Researcher: What surface does this nanobody cover on phosphoinositide-3-kinase regulatory subunit 4 from Fluviicola?
The target sequence is MTTHIQTIYTEDKTPFADTVNSWLEGLGFHVLPFQENDELTEKIDAVVIFHDNHNFDKRTAELRDLFEIHQAPIHKIDLSGTMNVALSHLSLFFDRTKCKDVLFIGSEGIKDHPKMDFFKEKWNL
The starting nanobody is QVQLQESGGGLVQAGGSLRLSCAASGRTFSTLTMGWFRQAPGKEREFVATVRFSVDIPVYADFVKGRFTLSRDNAKNMVYLQMNSLKPEDTAVYYCGALVSLDGGHIFGAKRYWGQGTQVTVSS

Here is the predicted structure of the unmutated complex.
């Protein structure tokens, strides 16, 4: 199956973005910074949230709540679980929603989580 | 098993151009993404340009700044990197990379393959 994703947005100037941007670009996704404004909030048609065992920092929870109000589908990836399963579920989420413009969010607290090495390995997995 | 064959590297003066080619061959497979990475001595491999075959819109690293163009020939399972306005800091081994699906097209589960690399040397 082929995803319909055209653009992935990540939060501007965050350690999470620094980690995942090169992984996503190496997979071939176009990645742009998310700066909160009405136009871009309306354009985002799905949200993916990375967390460790449901621990969200305040900024991540605020963004989650914002997009819930805008009725965007939200998928959560729990770094305490199995990454292969989580990524398989992510693929199903994209296929179901047929999203084109996706926001990826991760809290400050997960930047050094051992499973973030999965994304830092880039293509060498 | 998938094999990637790079060609087109060499020695060129600053301001010059090179065209790299990469062909994917092997058993039946679905290529999801192809592209180019580079590694200078003592540095980690870094992303240069990739393209997802489903979208066919290339993505470039910021340092490319319009100097390189990635294109492909889907009929031959090939990608090309046209490198213009080359600078000495572009000197590196350039690796072709591919993401190949064995199970029906999900990019996050695709297997990664690398070519042997081709040396690009840009003299000042």
């Amino acid at each position: 199956m082929t995803t319909h994703i055209q653009t992935i947005y990540t939060e501007d100037k965050t350690p999470f973005a620094d980690t995942v941007n090169s992984w996503l670009e190496g997979l071939g996704f176009h990645v742009l910074p998310f700066q909160e404004n009405d136009e871009l909030t309306e354009k985002i048609d799905a949200v993916v949230i990375f967390h460790d065992n449901h621990n969200f920092d305040k900024r991540t929870a605020e963004l989650r709540d914002l997009f819930e109000i805008h009725q965007a589908p939200i998928h959560k990836i729990d770094l305490s679980g199995t990454m292969n399963v989580a990524l398989s579920h992510l693929s199903l989420f994209f296929d179901r929603t047929k999203c084109k413009d996706v926001l990826f969010i991760g809290s400050e607290g997960i930047k050094d989580h051992p499973k973030m090495d999965f994304f830092k390995e880039k293509w060498n997995l | 098993q998938v094999q990637l064959q790079e060609s087109g590297g060499g020695l060129v003066q600053a301001g010059g151009s090179l065209r790299l080619s990469c062909a994917a061959s092997g058993r039946t497979f679905s290529t999801l993404t192809m592209g180019w990475f580079r590694q200078a001595p003592g540095k980690e491999r870094e992303f240069v340009a990739t393209v997802r075959f489903s979208v066919d819109i290339p993505v470039y690293a910021d340092f490319v700044k319009g100097r390189f163009t990635l294109s492909r020939d889907n009929a031959k399972n090939m990608v090309y990197l046209q490198m213009n306005s080359l600078k000495p800091e572009d000197t590196a081994v350039y690796y072709c990379g591919a993401l190949v699906s064995l199970d029906g097209g999900h990019i996050f589960g695709a297997k990664r393959y690398w070519g042997q690399g081709t040396q690009v040397t840009v003299s000042s």

Modeller: It covers a largely hydrophobic patch around target Trp23, Leu27, Phe29, Leu90 and Phe94, along with the N-terminus and Trp123 near the C-terminus. Numbering is sequential along each chain, with no antibody scheme. Every structure and binding outcome here is computed, not measured.

Researcher: The first round edits the binder's CDR2. Do Ser54→Val and Val59→Ser tighten or loosen the modelled complex?

Modeller: They loosen it greatly, leaving no reliable pose. Ser54 lies against target Thr2, and Val59 against target Glu25, Phe29 and His30. Serine probably covers that ring-rich surface poorly, though either edit could be responsible.

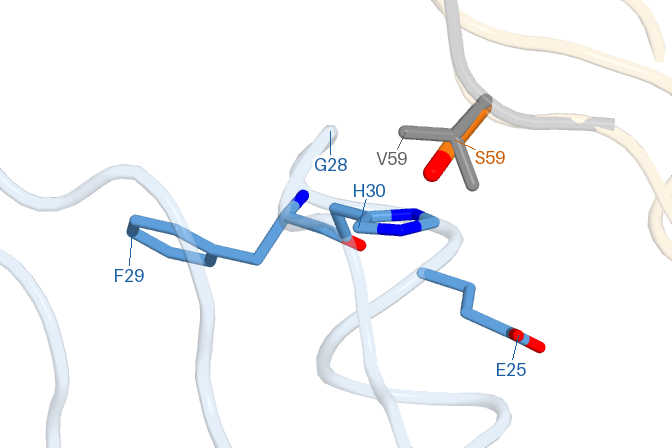
Val59→Ser overlaid on the earlier pose near target Glu25, Phe29 and His30, with the old side chain gray, the new orange and target residues blue. These views use one predicted model apiece and draw its polar contacts as dashes; only those that persist from model to model count as bonds in the text.

Researcher: Do Thr33→Val in CDR1, Ser54→Asp and Gly105→Leu in CDR3 compromise predicted binding?

Modeller: No, they improve it, and this becomes the current lead. Val33 gives up threonine's hydrogen bond to the backbone of target Leu27 and its contact with Trp123, but still rests on Leu27, a suitably nonpolar partner. Asp54 and Leu105 only graze the target's N-terminus, while binder Phe108 gains target Leu24. No single edit can take the credit.

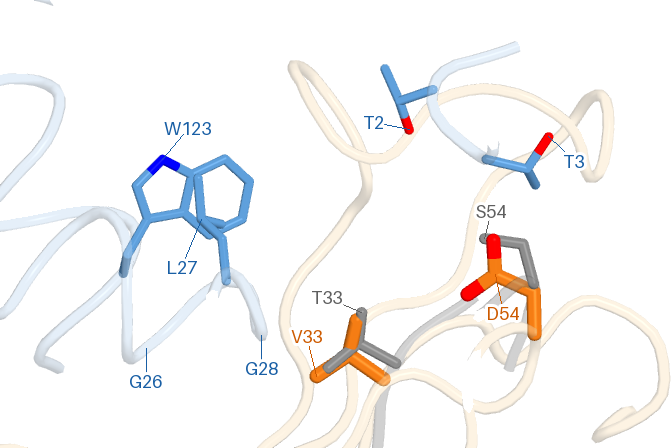
Thr33→Val and Ser54→Asp near target Thr2, Thr3, Leu27 and Trp123.

Researcher: How would you classify His106→Glu, Ile107→Lys and Ala110→Leu, all in CDR3?

Modeller: As affinity-reducing in the prediction. His106's hydrogen bond to target Asp95 goes, as does Ile107's packing against target Leu27 and Phe29. The pose shifts, and Leu110 merely brushes the target's tail. Glutamate may be repelled by Asp95, and lysine seems ill-suited to a greasy patch.

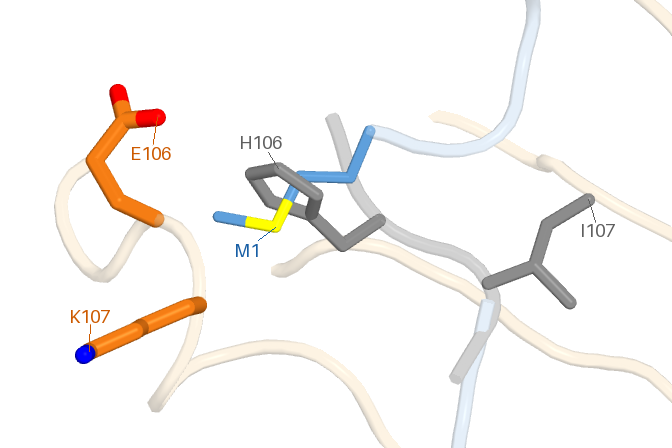
His106→Glu and Ile107→Lys near target Met1, with the old binder overlaid on the new pose.

Researcher: Do Val33→Trp, Arg52→Tyr and Arg112→Phe make the binder less effective?

Modeller: Yes, far less in the model, which finds no convincing pose. In the current lead, CDR2's Arg52 hydrogen-bonds to the backbone of target Ile5 and lies over Gly28 and Phe29, while CDR3's Arg112 leans on target Trp123. Three new aromatic side chains may crowd the interface.

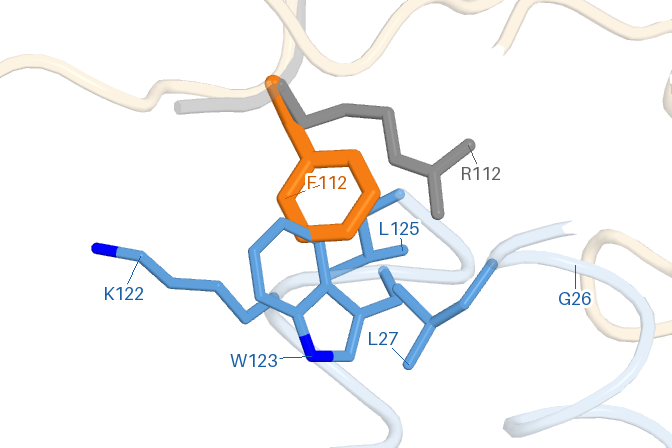
Arg112→Phe overlaid on the earlier pose near target Gly26, Leu27 and Trp123.

Researcher: Do Pro58→Gln in CDR2 and Arg112→Tyr tighten or loosen the complex?

Modeller: They are predicted to loosen it sharply. Pro58's backbone hydrogen bond to target His30 disappears. Tyr112 bonds to the backbone of target Gly26 but leaves Trp123, as does binder Leu99. Losing proline's rigidity might unsettle CDR2, but the edits aren't separated.

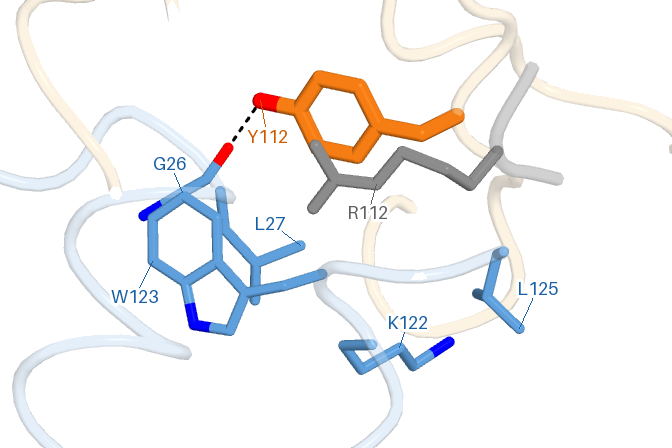
Arg112→Tyr near target Gly26, Leu27 and Trp123.

Researcher: Do Leu99→Phe and Ala110→Asn in CDR3 compromise binding?

Modeller: Yes, the prediction is worse. Leu99 touches both target Leu27 and Trp123, whereas phenylalanine keeps only Leu27, and Asn110 just skims target Leu125. The pose moves, pulling binder Ile107 off target Phe29. Added bulk may displace the loop.

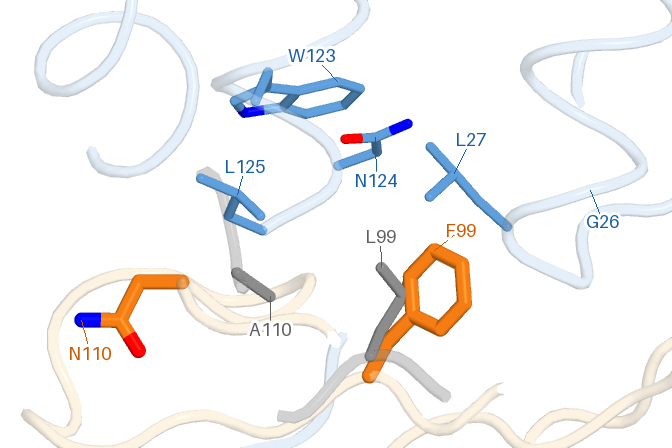
Leu99→Phe and Ala110→Asn near target Leu27, Trp123 and Leu125.

Researcher: Is Ala110→Gly with Arg112→Tyr affinity-enhancing, affinity-reducing or neutral?

Modeller: Affinity-enhancing, as computed, so both edits join the current lead. Tyr112 now bonds to the backbone of target Gly26 while keeping the Trp123 contact that arginine made. Binder framework residue Arg45 also reaches Trp123, though Leu99 leaves it. Gly110 hardly touches the target, but its flexibility may help the tyrosine settle. The same tyrosine fared badly alongside Pro58→Gln, so context matters.

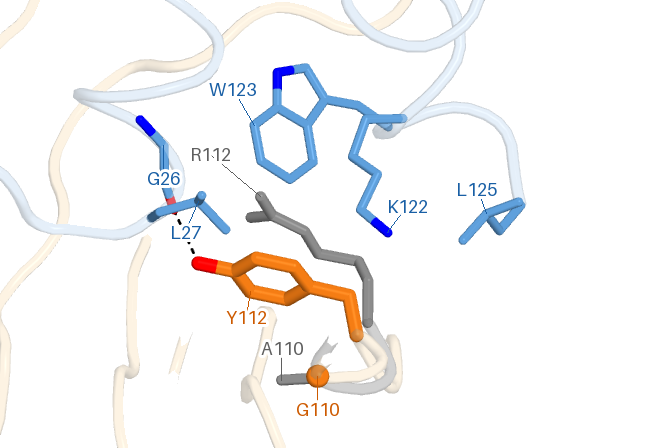
Arg112→Tyr and Ala110→Gly near target Gly26, Lys122 and Trp123.

Researcher: Do Pro58→Ile, Phe108→Trp and Gly109→Asp leave the binder less effective?

Modeller: No, it is predicted to be about equally effective, and the current lead stays. Phe108 fills the hydrophobic patch. Tryptophan retains target Leu24, Leu27, Phe29, Leu90 and Phe94, trading Trp23 and Leu87 for Thr2, Phe104 and Trp123. Asp109 makes only glancing contact. Ile58 loses the bond to target His30, so that loss can apparently be tolerated or offset.

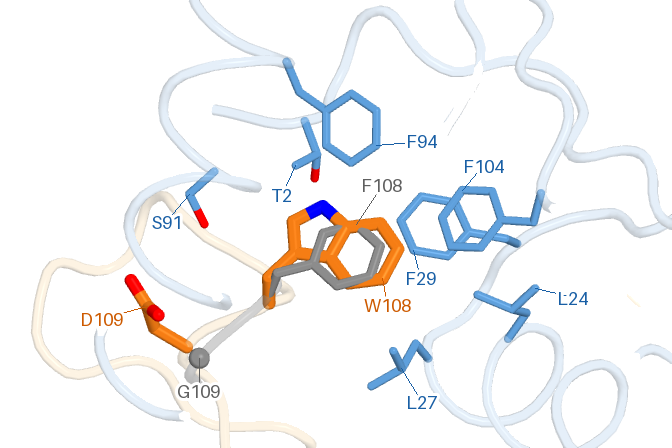
Phe108→Trp and Gly109→Asp near target Leu24, Phe29, Ser91 and Phe94.

Researcher: Do Val59→Phe and Phe108→Pro tighten or loosen things?

Modeller: They loosen the modelled complex severely. Phe59 keeps target Phe29 and His30 but loses Glu25. Pro108 makes no lasting contact, forfeiting phenylalanine's packing and its backbone hydrogen bond to target Ser91, and the pose shifts. The vacated patch is the likeliest cause.

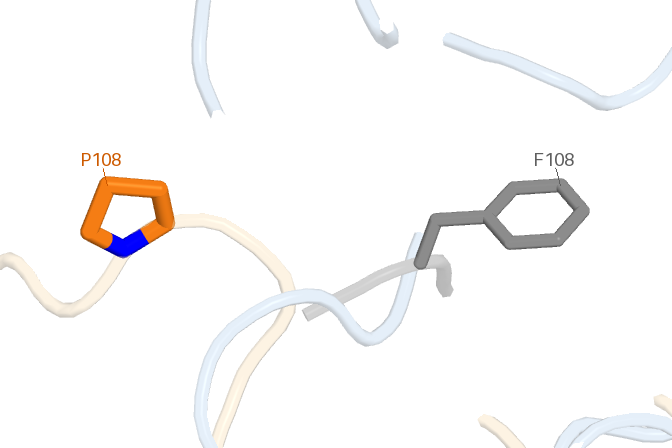
Phe108→Pro with the old binder overlaid on the new pose, and no target residue near enough to draw.

Researcher: Do Arg52→His and Leu105→His compromise binding?

Modeller: Yes, predicted binding falls. His52 touches target Thr3 instead of Ile5, Gly28 and Phe29, probably because it lacks arginine's reach. His105 only brushes target Met1, which leucine rests against. A new hydrogen bond from binder Asp54 to target Thr2 doesn't appear to compensate.

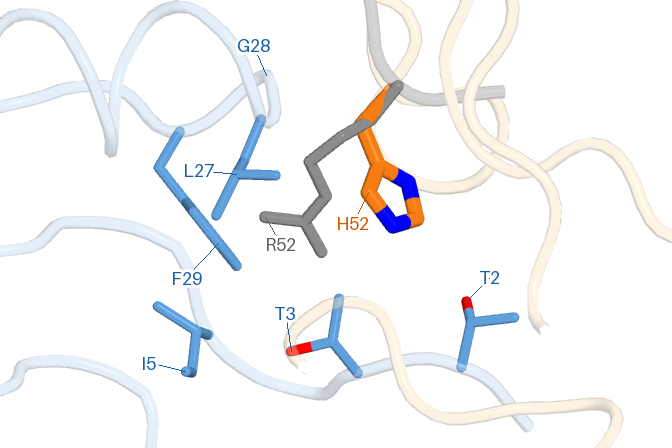
Arg52→His near target Thr3, Ile5, Gly28 and Phe29.

Researcher: How do you classify Arg52→Gln, Leu105→Met and Phe108→Arg?

Modeller: As strongly affinity-reducing in the model, with no dependable pose. Methionine is a mild change beside target Met1. More plausibly, glutamine misses Arg52's backbone bond, and Arg108 brings a charge to the leucines and phenylalanines around Phe108.

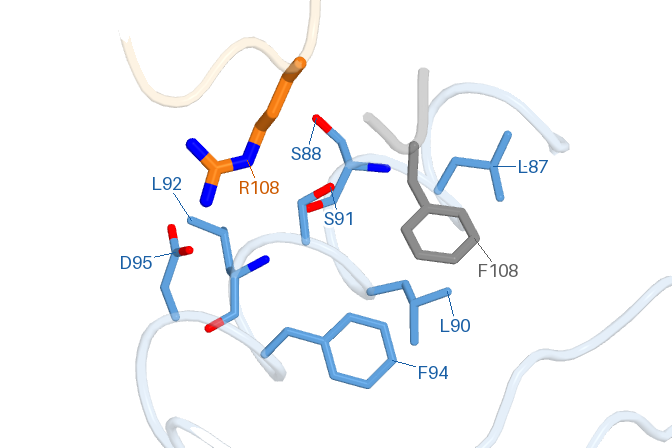
Phe108→Arg overlaid on the earlier pose near target Leu87, Leu90 and Phe94.

Researcher: Do Arg52→His, Phe53→Tyr and Asp54→Glu make it less effective?

Modeller: Yes, less effective by prediction. Position 53 makes no stable contact either way, and 54 stays peripheral. His52 again exchanges arginine's contacts for target Thr3, and binder Val59 loses target Phe29. Two setbacks sharing this histidine point toward Arg52 mattering.

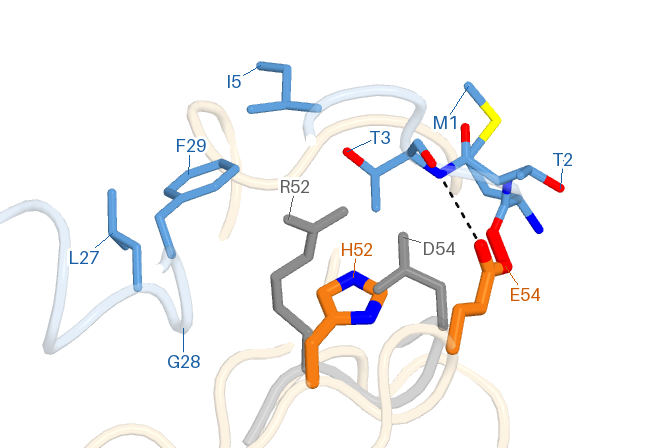
Arg52→His and Asp54→Glu near target Thr3, Ile5 and Phe29.

Researcher: Do His106→Ser and Ile107→Pro tighten or loosen the complex?

Modeller: Neither; predicted binding is about the same, so the current lead stands. Ser106 hydrogen-bonds to target Ser91, replacing histidine's bond to Asp95. Pro107 keeps target Phe29 but loses Leu27. Binder Asp103 and Leu105 also reach target Ser91, perhaps making up the difference.

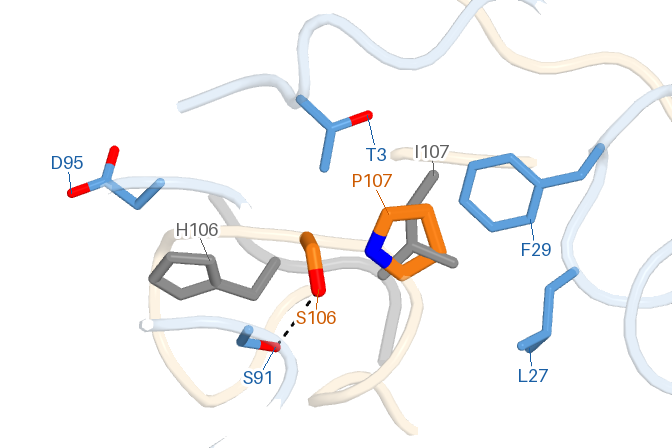
His106→Ser and Ile107→Pro near target Phe29, Ser91 and Asp95.

Researcher: Do Leu99→Ile and Gly110→Tyr compromise binding?

Modeller: Yes, they weaken it in the model. Isoleucine, branched nearer the backbone, scarcely reaches target Leu27. Tyr110 gains a backbone hydrogen bond to target Lys122, but binder Leu105 and His106 lose packing on target Met1 and Asp95. The loop may be sitting less snugly.

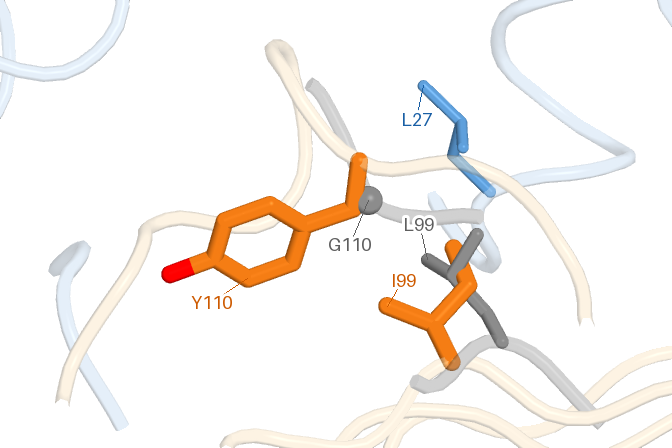
Leu99→Ile and Gly110→Tyr, with target Leu27.

Researcher: How would you class Pro58→Phe, Gly110→Leu and Tyr112→Ser?

Modeller: As heavily affinity-reducing in the prediction. The binder adopts a different pose, with Leu110 at target Glu42 and Ser112 just touching target Leu66 and Ile69. Pro58's bond to target His30 is gone, along with Tyr112's hold on Gly26 and Trp123. Serine is probably too small to span those two.

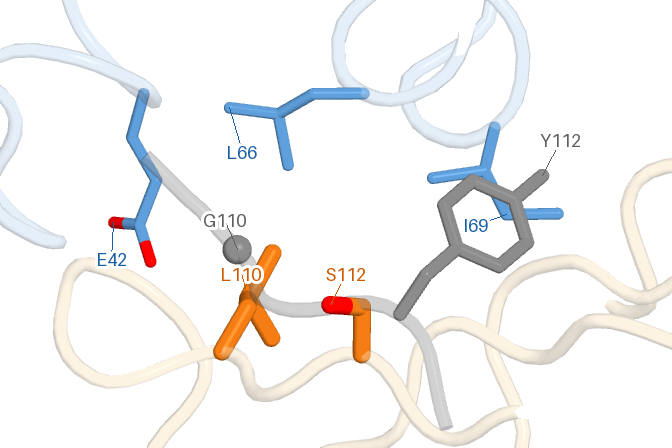
Tyr112→Ser and Gly110→Leu near target Glu42, Leu66 and Ile69, with the old binder overlaid on the new pose.

Researcher: Do Thr50→Gln and Ile57→Gln in CDR2 make the binder less effective?

Modeller: Yes, far less as modelled, and no credible pose emerges. Thr50 bonds to the backbone of target Glu25 and sits close against Gly26, while Ile57 rests on target His30. Glutamine may be too long for the first site and too polar for the second.

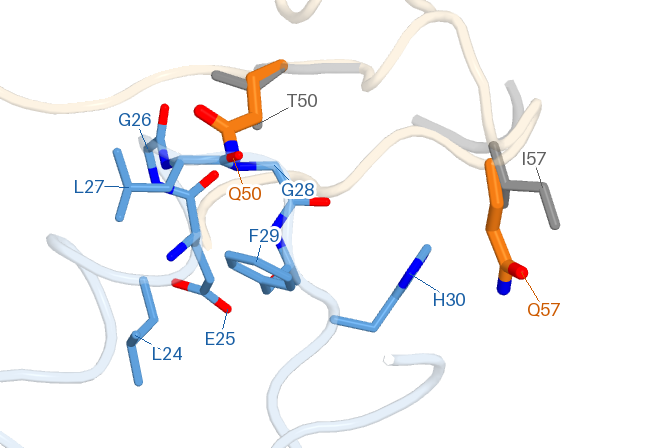
Thr50→Gln and Ile57→Gln overlaid on the earlier pose near target Glu25, Gly26 and His30.

Researcher: Which design is best overall?

Modeller: The one from round seven, carrying Thr33→Val, Ser54→Asp, Gly105→Leu, Ala110→Gly and Arg112→Tyr. It is predicted to bind far better than the start, with a confidently modelled interface.
Its sequence is QVQLQESGGGLVQAGGSLRLSCAASGRTFSTLVMGWFRQAPGKEREFVATVRFDVDIPVYADFVKGRFTLSRDNAKNMVYLQMNSLKPEDTAVYYCGALVSLDGLHIFGGKYYWGQGTQVTVSS

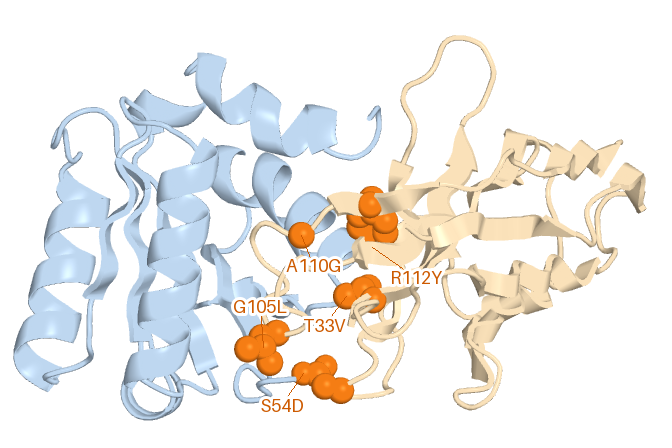
The final complex, with the target pale blue, the binder pale orange and side chains differing from the start as orange spheres.

Researcher: What does this target want from a binder?

Modeller: The predictions favor a large aromatic at binder position 108 to fill the hydrophobic patch, with nonpolar Val33, Leu99 and Ile107 around target Leu27. They favor long Arg52 and compact Thr50 bonding to exposed target backbone, and Ile57, Pro58 and Val59 alongside target His30. Tyr112, paired with Gly110, links target Gly26 to Trp123, which binder Phe37, Arg45 and Trp114 also contact. Positions 106 and 107 allow some uncharged alternatives.

Since the edits all come in groups, the cautions are inferences: avoid charge at 106 through 108, proline at 108, bulk at 110, replacing Arg52 or Leu99, and polar substitutions at 57 through 59.